# Reshaping a minibinder for a Lichtheimia Nudix protein

The target is a Nudix hydrolase domain-containing protein from Lichtheimia.

Target sequence: MLTASNPRPTGFPMAESNPPMAEKPKKKKPIRQAVGVVVGDPATGRILMLTSRKRQGALVLPRGERAEGEEADAAALRVLQEEGSIQATGVLNRLGTYIEANKRGKTIAHHWMYEIPYTRTTIITKRPPLPTSSAASQGEDEENNERTRVWVTFEQALQATMDRPMSRLALTNSSFAKHRQ

Starting binder: QRPYEMSPKAQLRLLRRLAREGNPEAIELYRRYLEWVRRGPDEDEEVDEEGPNPDGPISLWIQMFVMEYLKQNQ

This is the structural model for those sequences.
């Protein structure tokens, strides 16, 4: 007798489409608003990095998009929670706002970078482990978008971001940069 | 003039001037910019912020260079 009742809301929308053809003239895109964070542990001087989803073995700073209507510092805290599983109470300072432009020099994105200290008021939120089998777990189908946290030295963070100028700018403006003055 | 207050076009003008004056980092960065422009891929190509992206976002590499230059030369 089946007592499991609700099919979960299943199936991602299948309505994905390739663009149908050579496109109509493109509308203006809104300027993309992105945030990123440098999380440093003042007791150790180490910087939080996350494993990349696309480049095996690579590390990236936590980052994400700022939602419409969301304050940039609130977005930074939300992104840290979502990507790094860390609940922080506030940002320490804004490391900068950086401008991305297209080939014609038109601004296409703003990047808002914040420093967040890792302190005793910071809470690591753990996600449930991946279920071992469907019989043991009811649950959720974990799309494994989780990232692993890796605490590295500042120099290691610079090495990991050699190809990421915004992350390097944020790191060099942070409290953990040598010769900050 | 502060780097984060310069428009991307103003940053590019400064980069080009420094390249004409012989600054070797500016020469190389301006060459990369011109190559990026010449390639002409889809204008809607999104930056892959997690993958290797050595030629884009070139505008942020320009901004980094300009910020460092202005800090050293004010």
């Amino acid at each position: 007798m089946l007592t499991a009742s609700n099919p979960r809301p299943t199936g991602f929308p299948m309505a994905e489409s390739n663009p149908p053809m050579a496109e109509k003239p493109k509308k203006k895109k809104p300027i993309r608003q992105a945030v990123g964070v440098v999380v440093g542990d003042p007791a150790t001087g180490r910087i939080l990095m996350l494993t990349s989803r696309k480049r095996q073995g690579a590390l990236v700073l936590p980052r994400g998009e700022r939602a419409e209507g969301e304050e940039a510092d609130a977005a930074a805290l939300r992104v840290l929670q979502e990507e790094g599983s860390i609940q922080a109470t506030g940002v320490l300072n804004r490391l900068g706002t950086y401008i991305e432009a297209n080939k014609r020099g038109k601004t296409i994105a703003h990047h808002w970078m914040y420093e967040i200290p890792y302190t005793r008021t910071t809470i690591i939120t753990k996600r449930p482990p991946l279920p071992t089998s469907s019989a043991a777990s009811q649950g959720e189908d974990e799309e494994n978008n989780e990232r692993t946290r890796v605490w590295v030295t500042f120099e290691q963070a610079l090495q990991a971001t050699m190809d990421r100028p915004m992350s390097r700018l944020a790191l060099t403006n942070s409290s953990f940069a040598k010769h900050r003055q | 003039q502060r780097p984060y207050e310069m428009s991307p076009k103003a940053q590019l003008r400064l980069l080009r001037r420094l390249a004409r004056e012989g600054n070797p980092e500016a020469i190389e960065l301006y060459r990369r910019y011109l190559e990026w422009v010449r390639r002409g891929p889809d204008e809607d190509e999104e930056v892959d912020e997690e993958g290797p992206n050595p030629d884009g976002p070139i505008s942020l590499w320009i901004q980094m260079f300009v910020m460092e230059y202005l800090k050293q030369n004010q």

Every structure and binding change here is a computed prediction, not a measurement.

## Around the start of helix 3

Binder P57 rests against target E100. Is the mutant with P to Q at position 57 predicted to bind more strongly than the starting design? Yes, and it becomes the current lead. Q57 meets target P165 instead, and binder L60 gains target M166. Removing a rigid proline may let the loop settle differently.

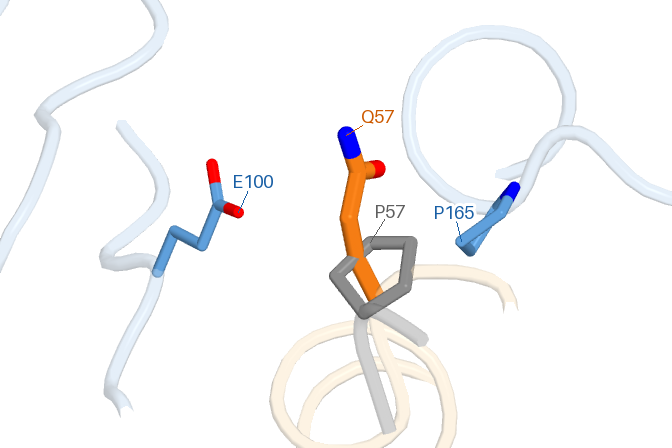
P to Q at position 57, with the old side chain gray, the new one orange, and target E100 and P165 blue. The close-ups each come from a single predicted structure, whose polar contacts are dashed; only those that persist from model to model count as bonds in the text.

Binder W61 covers target M162, D163, P165 and R168. What's W to E at position 61 likely to do to binding? Likely diminish it. E61 keeps only target P165, suggesting that a smaller, charged side chain cannot replace the broad ring.

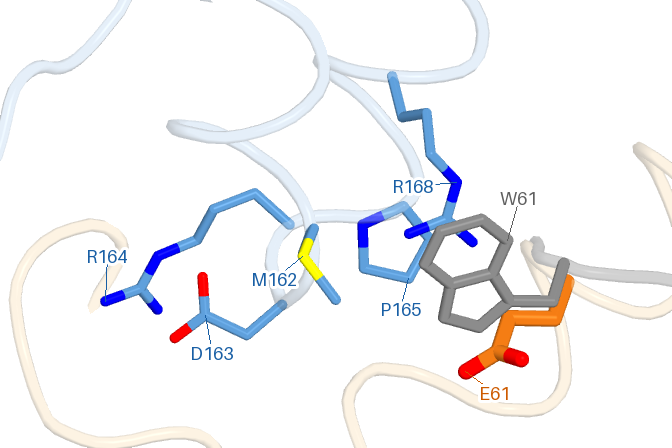
W to E at position 61, beside target M162, D163, P165 and R168.

## The N-terminus and the helices

Binder E5 has no steady partner. How does E to L at position 5 affect predicted binding? It is about unaltered, so the swap is dropped. L5 reaches target I99, apparently to little benefit.

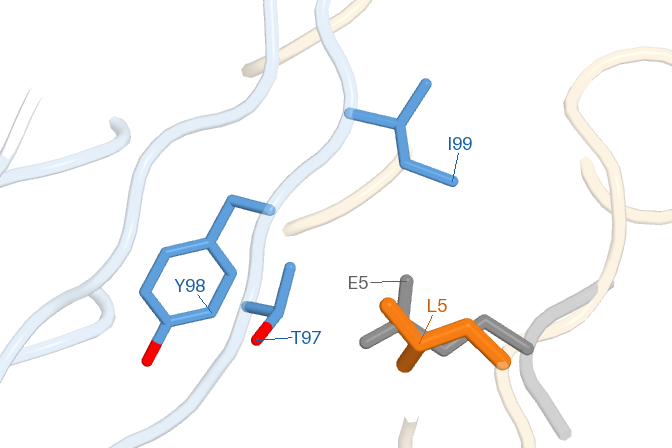
E to L at position 5, near target T97, Y98 and I99.

Binder W36 lies against target N102 and K103, and binder M64 against target R168 and L169. Do W to I at position 36 and M to G at position 64 sacrifice predicted strength? Yes, they do. I36 only grazes target K103, and G64 target L169. Lost packing at either site could be responsible.

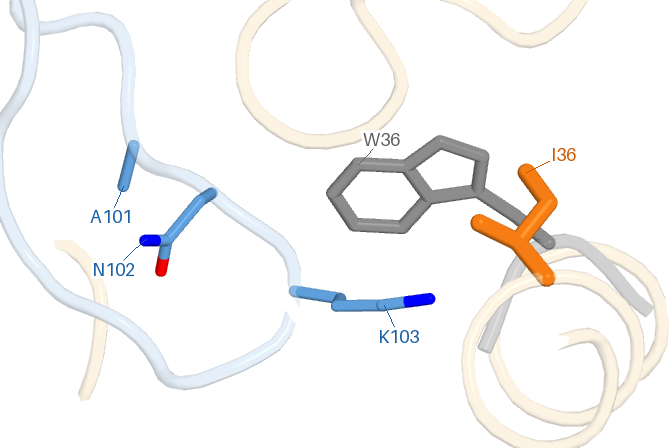
W to I at position 36, beside target A101, N102 and K103.

## The acidic loop and its neighbours

Binder E50 engages target S52 through R55 and forms a salt bridge with R147, while binder Q57 touches target P165. Do E to K at position 50 and Q to N at position 57 loosen the modelled hold? No, it is much the same, and the current lead stays. The pose shifts and K50 disengages, but N57 hydrogen-bonds to target E100 and A101, possibly compensating.

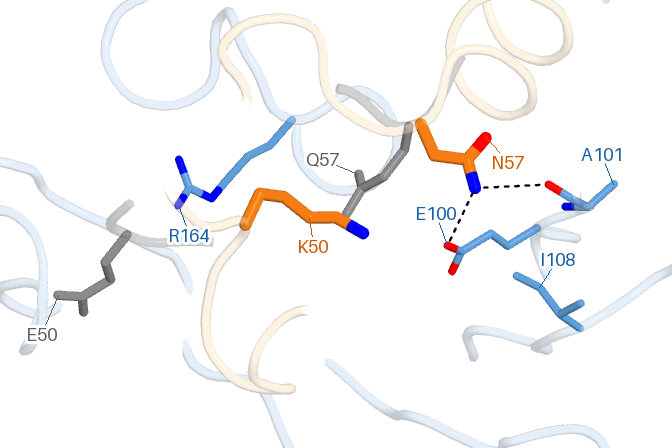
E to K at position 50 and Q to N at position 57, with the old binder overlaid on the new pose near target E100, A101 and R164.

Binder E43 only brushes target N102. Is the mutant with E to D at position 43 a stronger predicted binder than the current lead? No, equivalent, so it is set aside. The shorter acid makes the same marginal contact, which probably explains the tie.

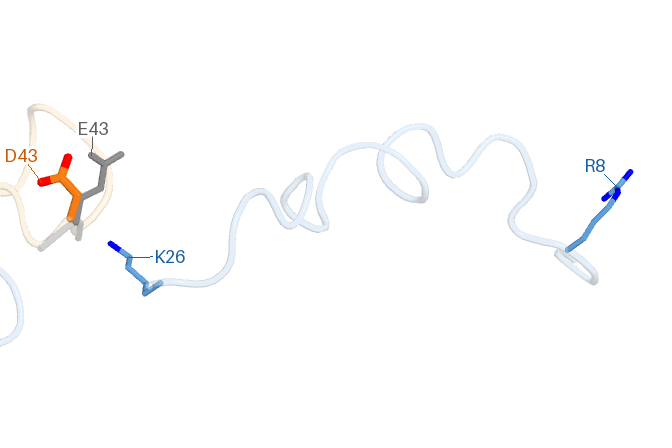
E to D at position 43, with target R8 and K26.

The backbone of binder G51 hydrogen-bonds to target R164, and binder W61 covers the patch around target P165. What are G to W at position 51 and W to I at position 61 likely to do to binding? Likely weaken it. In a shifted pose, W51 leans on target R164, but binder positions 48, 49 and 51 lose their backbone bonds to it. I61 retains only target P165. Either swap could be to blame.

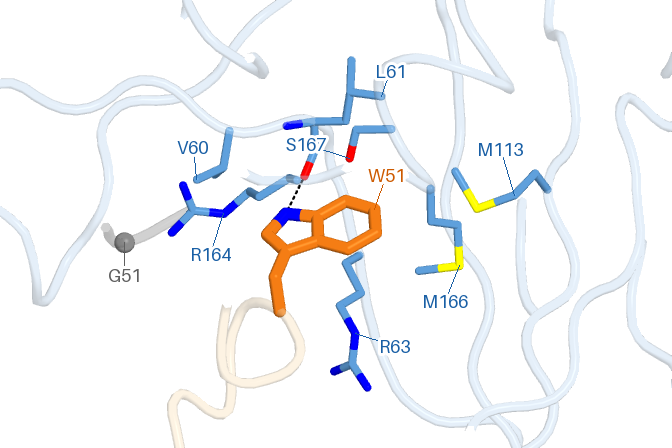
G to W at position 51, with the old binder overlaid on the new pose near target R63 and R164.

Binder Q1 touches target W112, and binder E46 touches target R32. What is the predicted effect of Q to N at position 1 with E to I at position 46? Neutral, and neither is kept. N1 loses its contact while I46 still meets target R32, hinting that position 46 needs no charge.

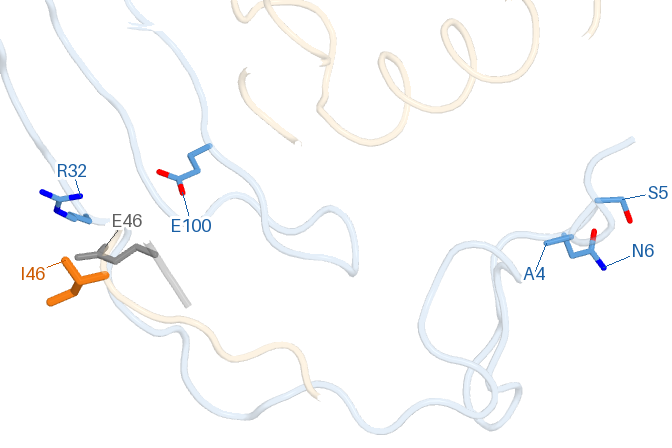
E to I at position 46, near target R32 and E100.

Binder D42 contacts target N102 and K103, while binder L60 nestles against target E100, P165 and M166. Do D to E at position 42 and L to M at position 60 cost predicted strength? No, it is preserved, and the current lead stands. E42 merely skims target K103 and R104, but M60 keeps leucine's partners, so methionine seems an adequate substitute.

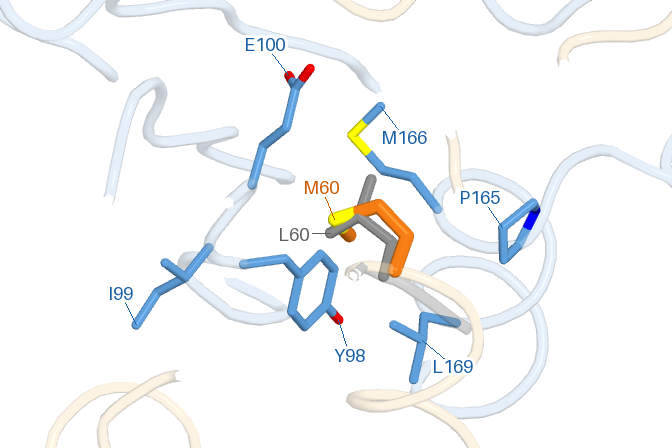
L to M at position 60, with the old binder overlaid on the new pose near target E100, P165 and M166.

Binder E5 lacks a lasting contact, while binder E49 touches target R63 and bonds through its backbone to R164. Do E to S at position 5 and E to L at position 49 reduce the computed hold? No, it is essentially unaffected, and neither carries forward. S5 bonds to target T97, and L49 fits against target R32, A34, R63 and G64. Lost backbone bonds along the loop may offset these gains.

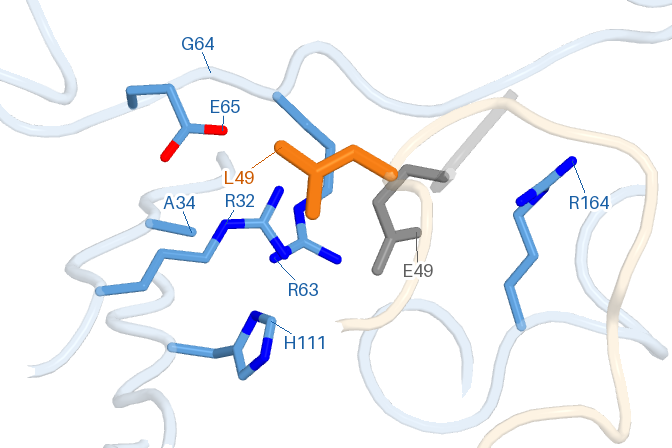
E to L at position 49, among target R32, A34, R63 and G64.

Binder E43 grazes target N102, and binder E46 rests on target R32. Is the mutant with E to D at position 43 and E to P at position 46 predicted to bind more strongly? Yes, and it becomes the current lead. P46 adds target I108 and A109, and the backbone of binder V47 bonds to target E100. Since D43 alone is neutral, proline is the likelier contributor, perhaps by stiffening the loop.

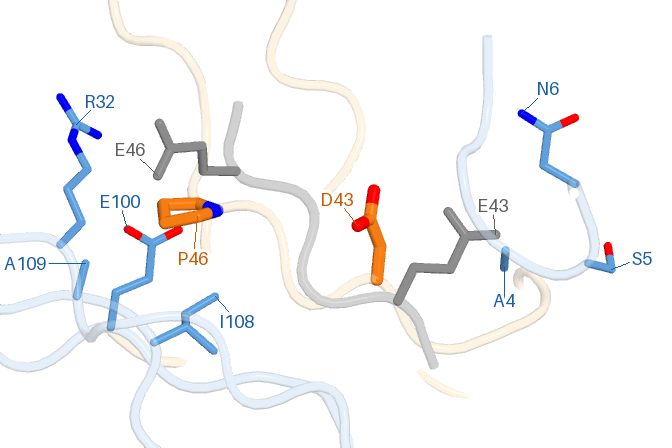
E to P at position 46 and E to D at position 43, near target R32, I108 and A109.

## Along helix 3

Binder N53 hydrogen-bonds to target D163, while binder Q63 touches target Y98 and bonds to I99's backbone. What are N to P at position 53 and Q to M at position 63 likely to do to binding? Likely nothing, so the current lead stays. P53 rests on target D163 and M63 on target Y98, so nonpolar contact may balance the lost hydrogen bonds.

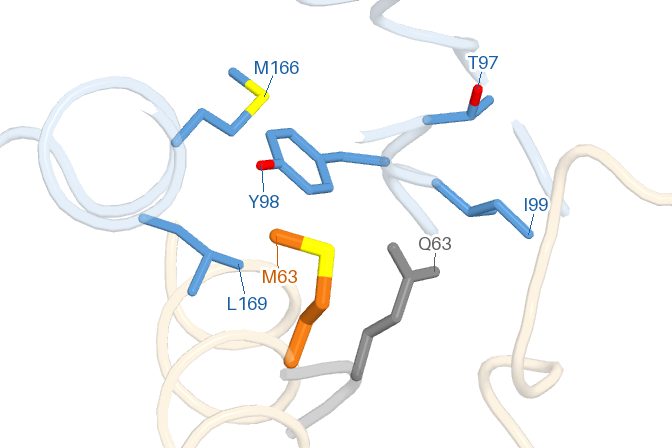
Q to M at position 63, near target Y98 and I99.

Binder Q63 still meets target Y98 and I99, while binder M67 has no stable partner. How do Q to M at position 63 and M to A at position 67 affect predicted binding? Favourably, and both join the current lead. Both new residues reach target L169, and M63 retains target Y98. Alanine may make room for methionine on this hydrophobic patch, though neither swap is tested alone.

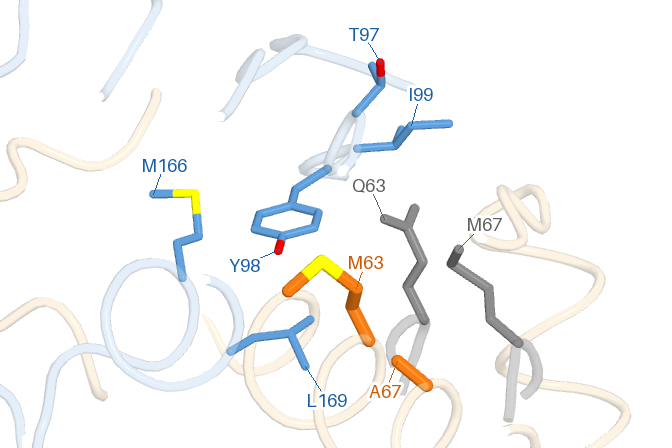
Q to M at position 63 and M to A at position 67, near target Y98, M166 and L169.

Binder K71 lightly touches target T172 and N173. Does K to P at position 71 sacrifice predicted strength? Yes, it does. P71 makes no steady contact. Lacking a backbone amide hydrogen, proline probably disturbs the helix end.

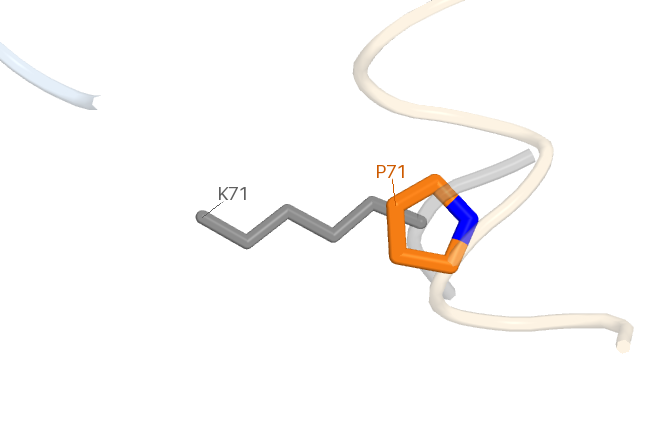
K to P at position 71, with the old binder overlaid on the new pose.

## Helix 1 and the N-terminal segment

Binder Q11 has no regular contact with the target. Does Q to N at position 11 weaken the modelled hold? No, it becomes firmer, and this mutant is now the current lead. N11 also lacks a partner, but binder P3 meets target R94, and binder Y4 pairs backbone to backbone with target L95 and T97. That pairing may help, though the contacts don't explain how the swap produces it.

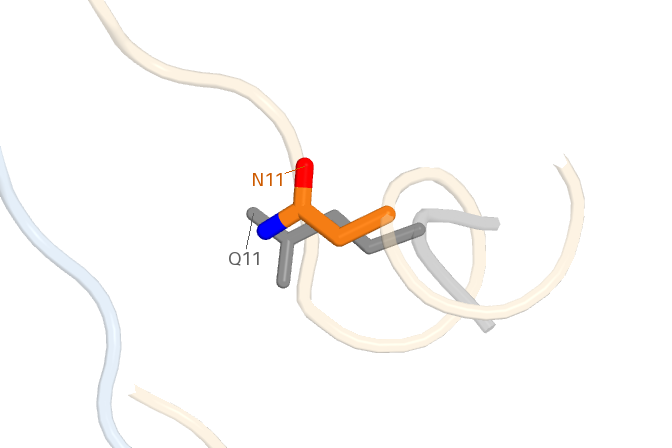
Q to N at position 11, with no target residue close enough to draw.

## The far end of helix 3

Binder M64 sits against target P165, R168 and L169, and binder K71 now bonds to the backbone of target T172. Is the mutant with M to L at position 64 and K to Q at position 71 a stronger predicted binder? Yes, and both swaps are kept. Each position retains its partners, while binder Y4 gains target L169. Leucine may fit more snugly, but the swaps' contributions cannot be separated.

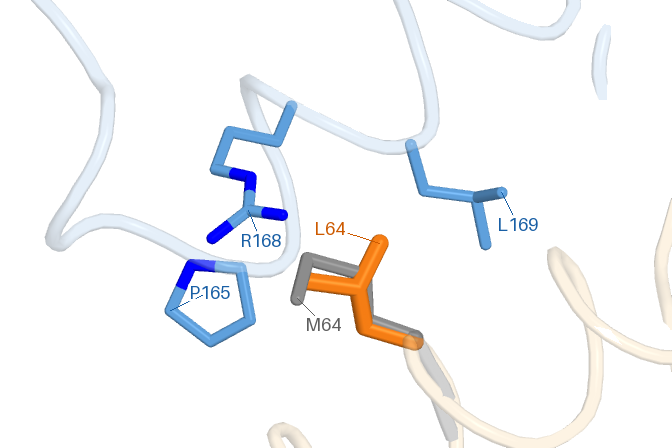
M to L at position 64, with the old binder overlaid on the new pose near target P165, R168 and L169.

## The whole interface

That mutant is the best overall, with a confidently modelled interface and far better predicted binding than the start.

Final binder: QRPYEMSPKANLRLLRRLAREGNPEAIELYRRYLEWVRRGPDDDEPVDEEGPNPDGQISLWIMLFVAEYLQQNQ

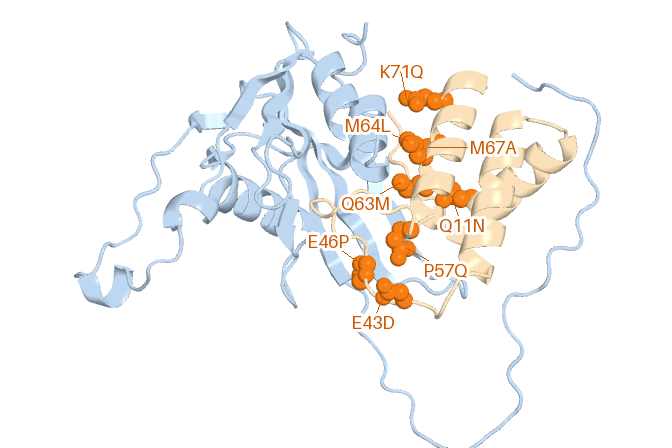
The final complex, with the target pale blue, the binder pale orange and changed side chains as orange spheres.

The predictions favor a hydrophobic face on helix 3 against target Y98, P165, M166 and L169. On the binder, that means leucine or methionine at 60, tryptophan at 61, M63 paired with a small A67, and L64 together with a polar Q71.

They also favor an acidic binder loop facing the target's lysines and arginines, with P46, Q57 and a small G51 whose backbone reaches target R164. Binder W36 against target N102 and K103, and binder Y4's backbone pairing, seen with N11, extend the interface.

Avoid glutamate at binder position 61 and proline at 71, along with shrinking 36 and 64 together or enlarging 51 while trimming 61. Each lowers predicted binding.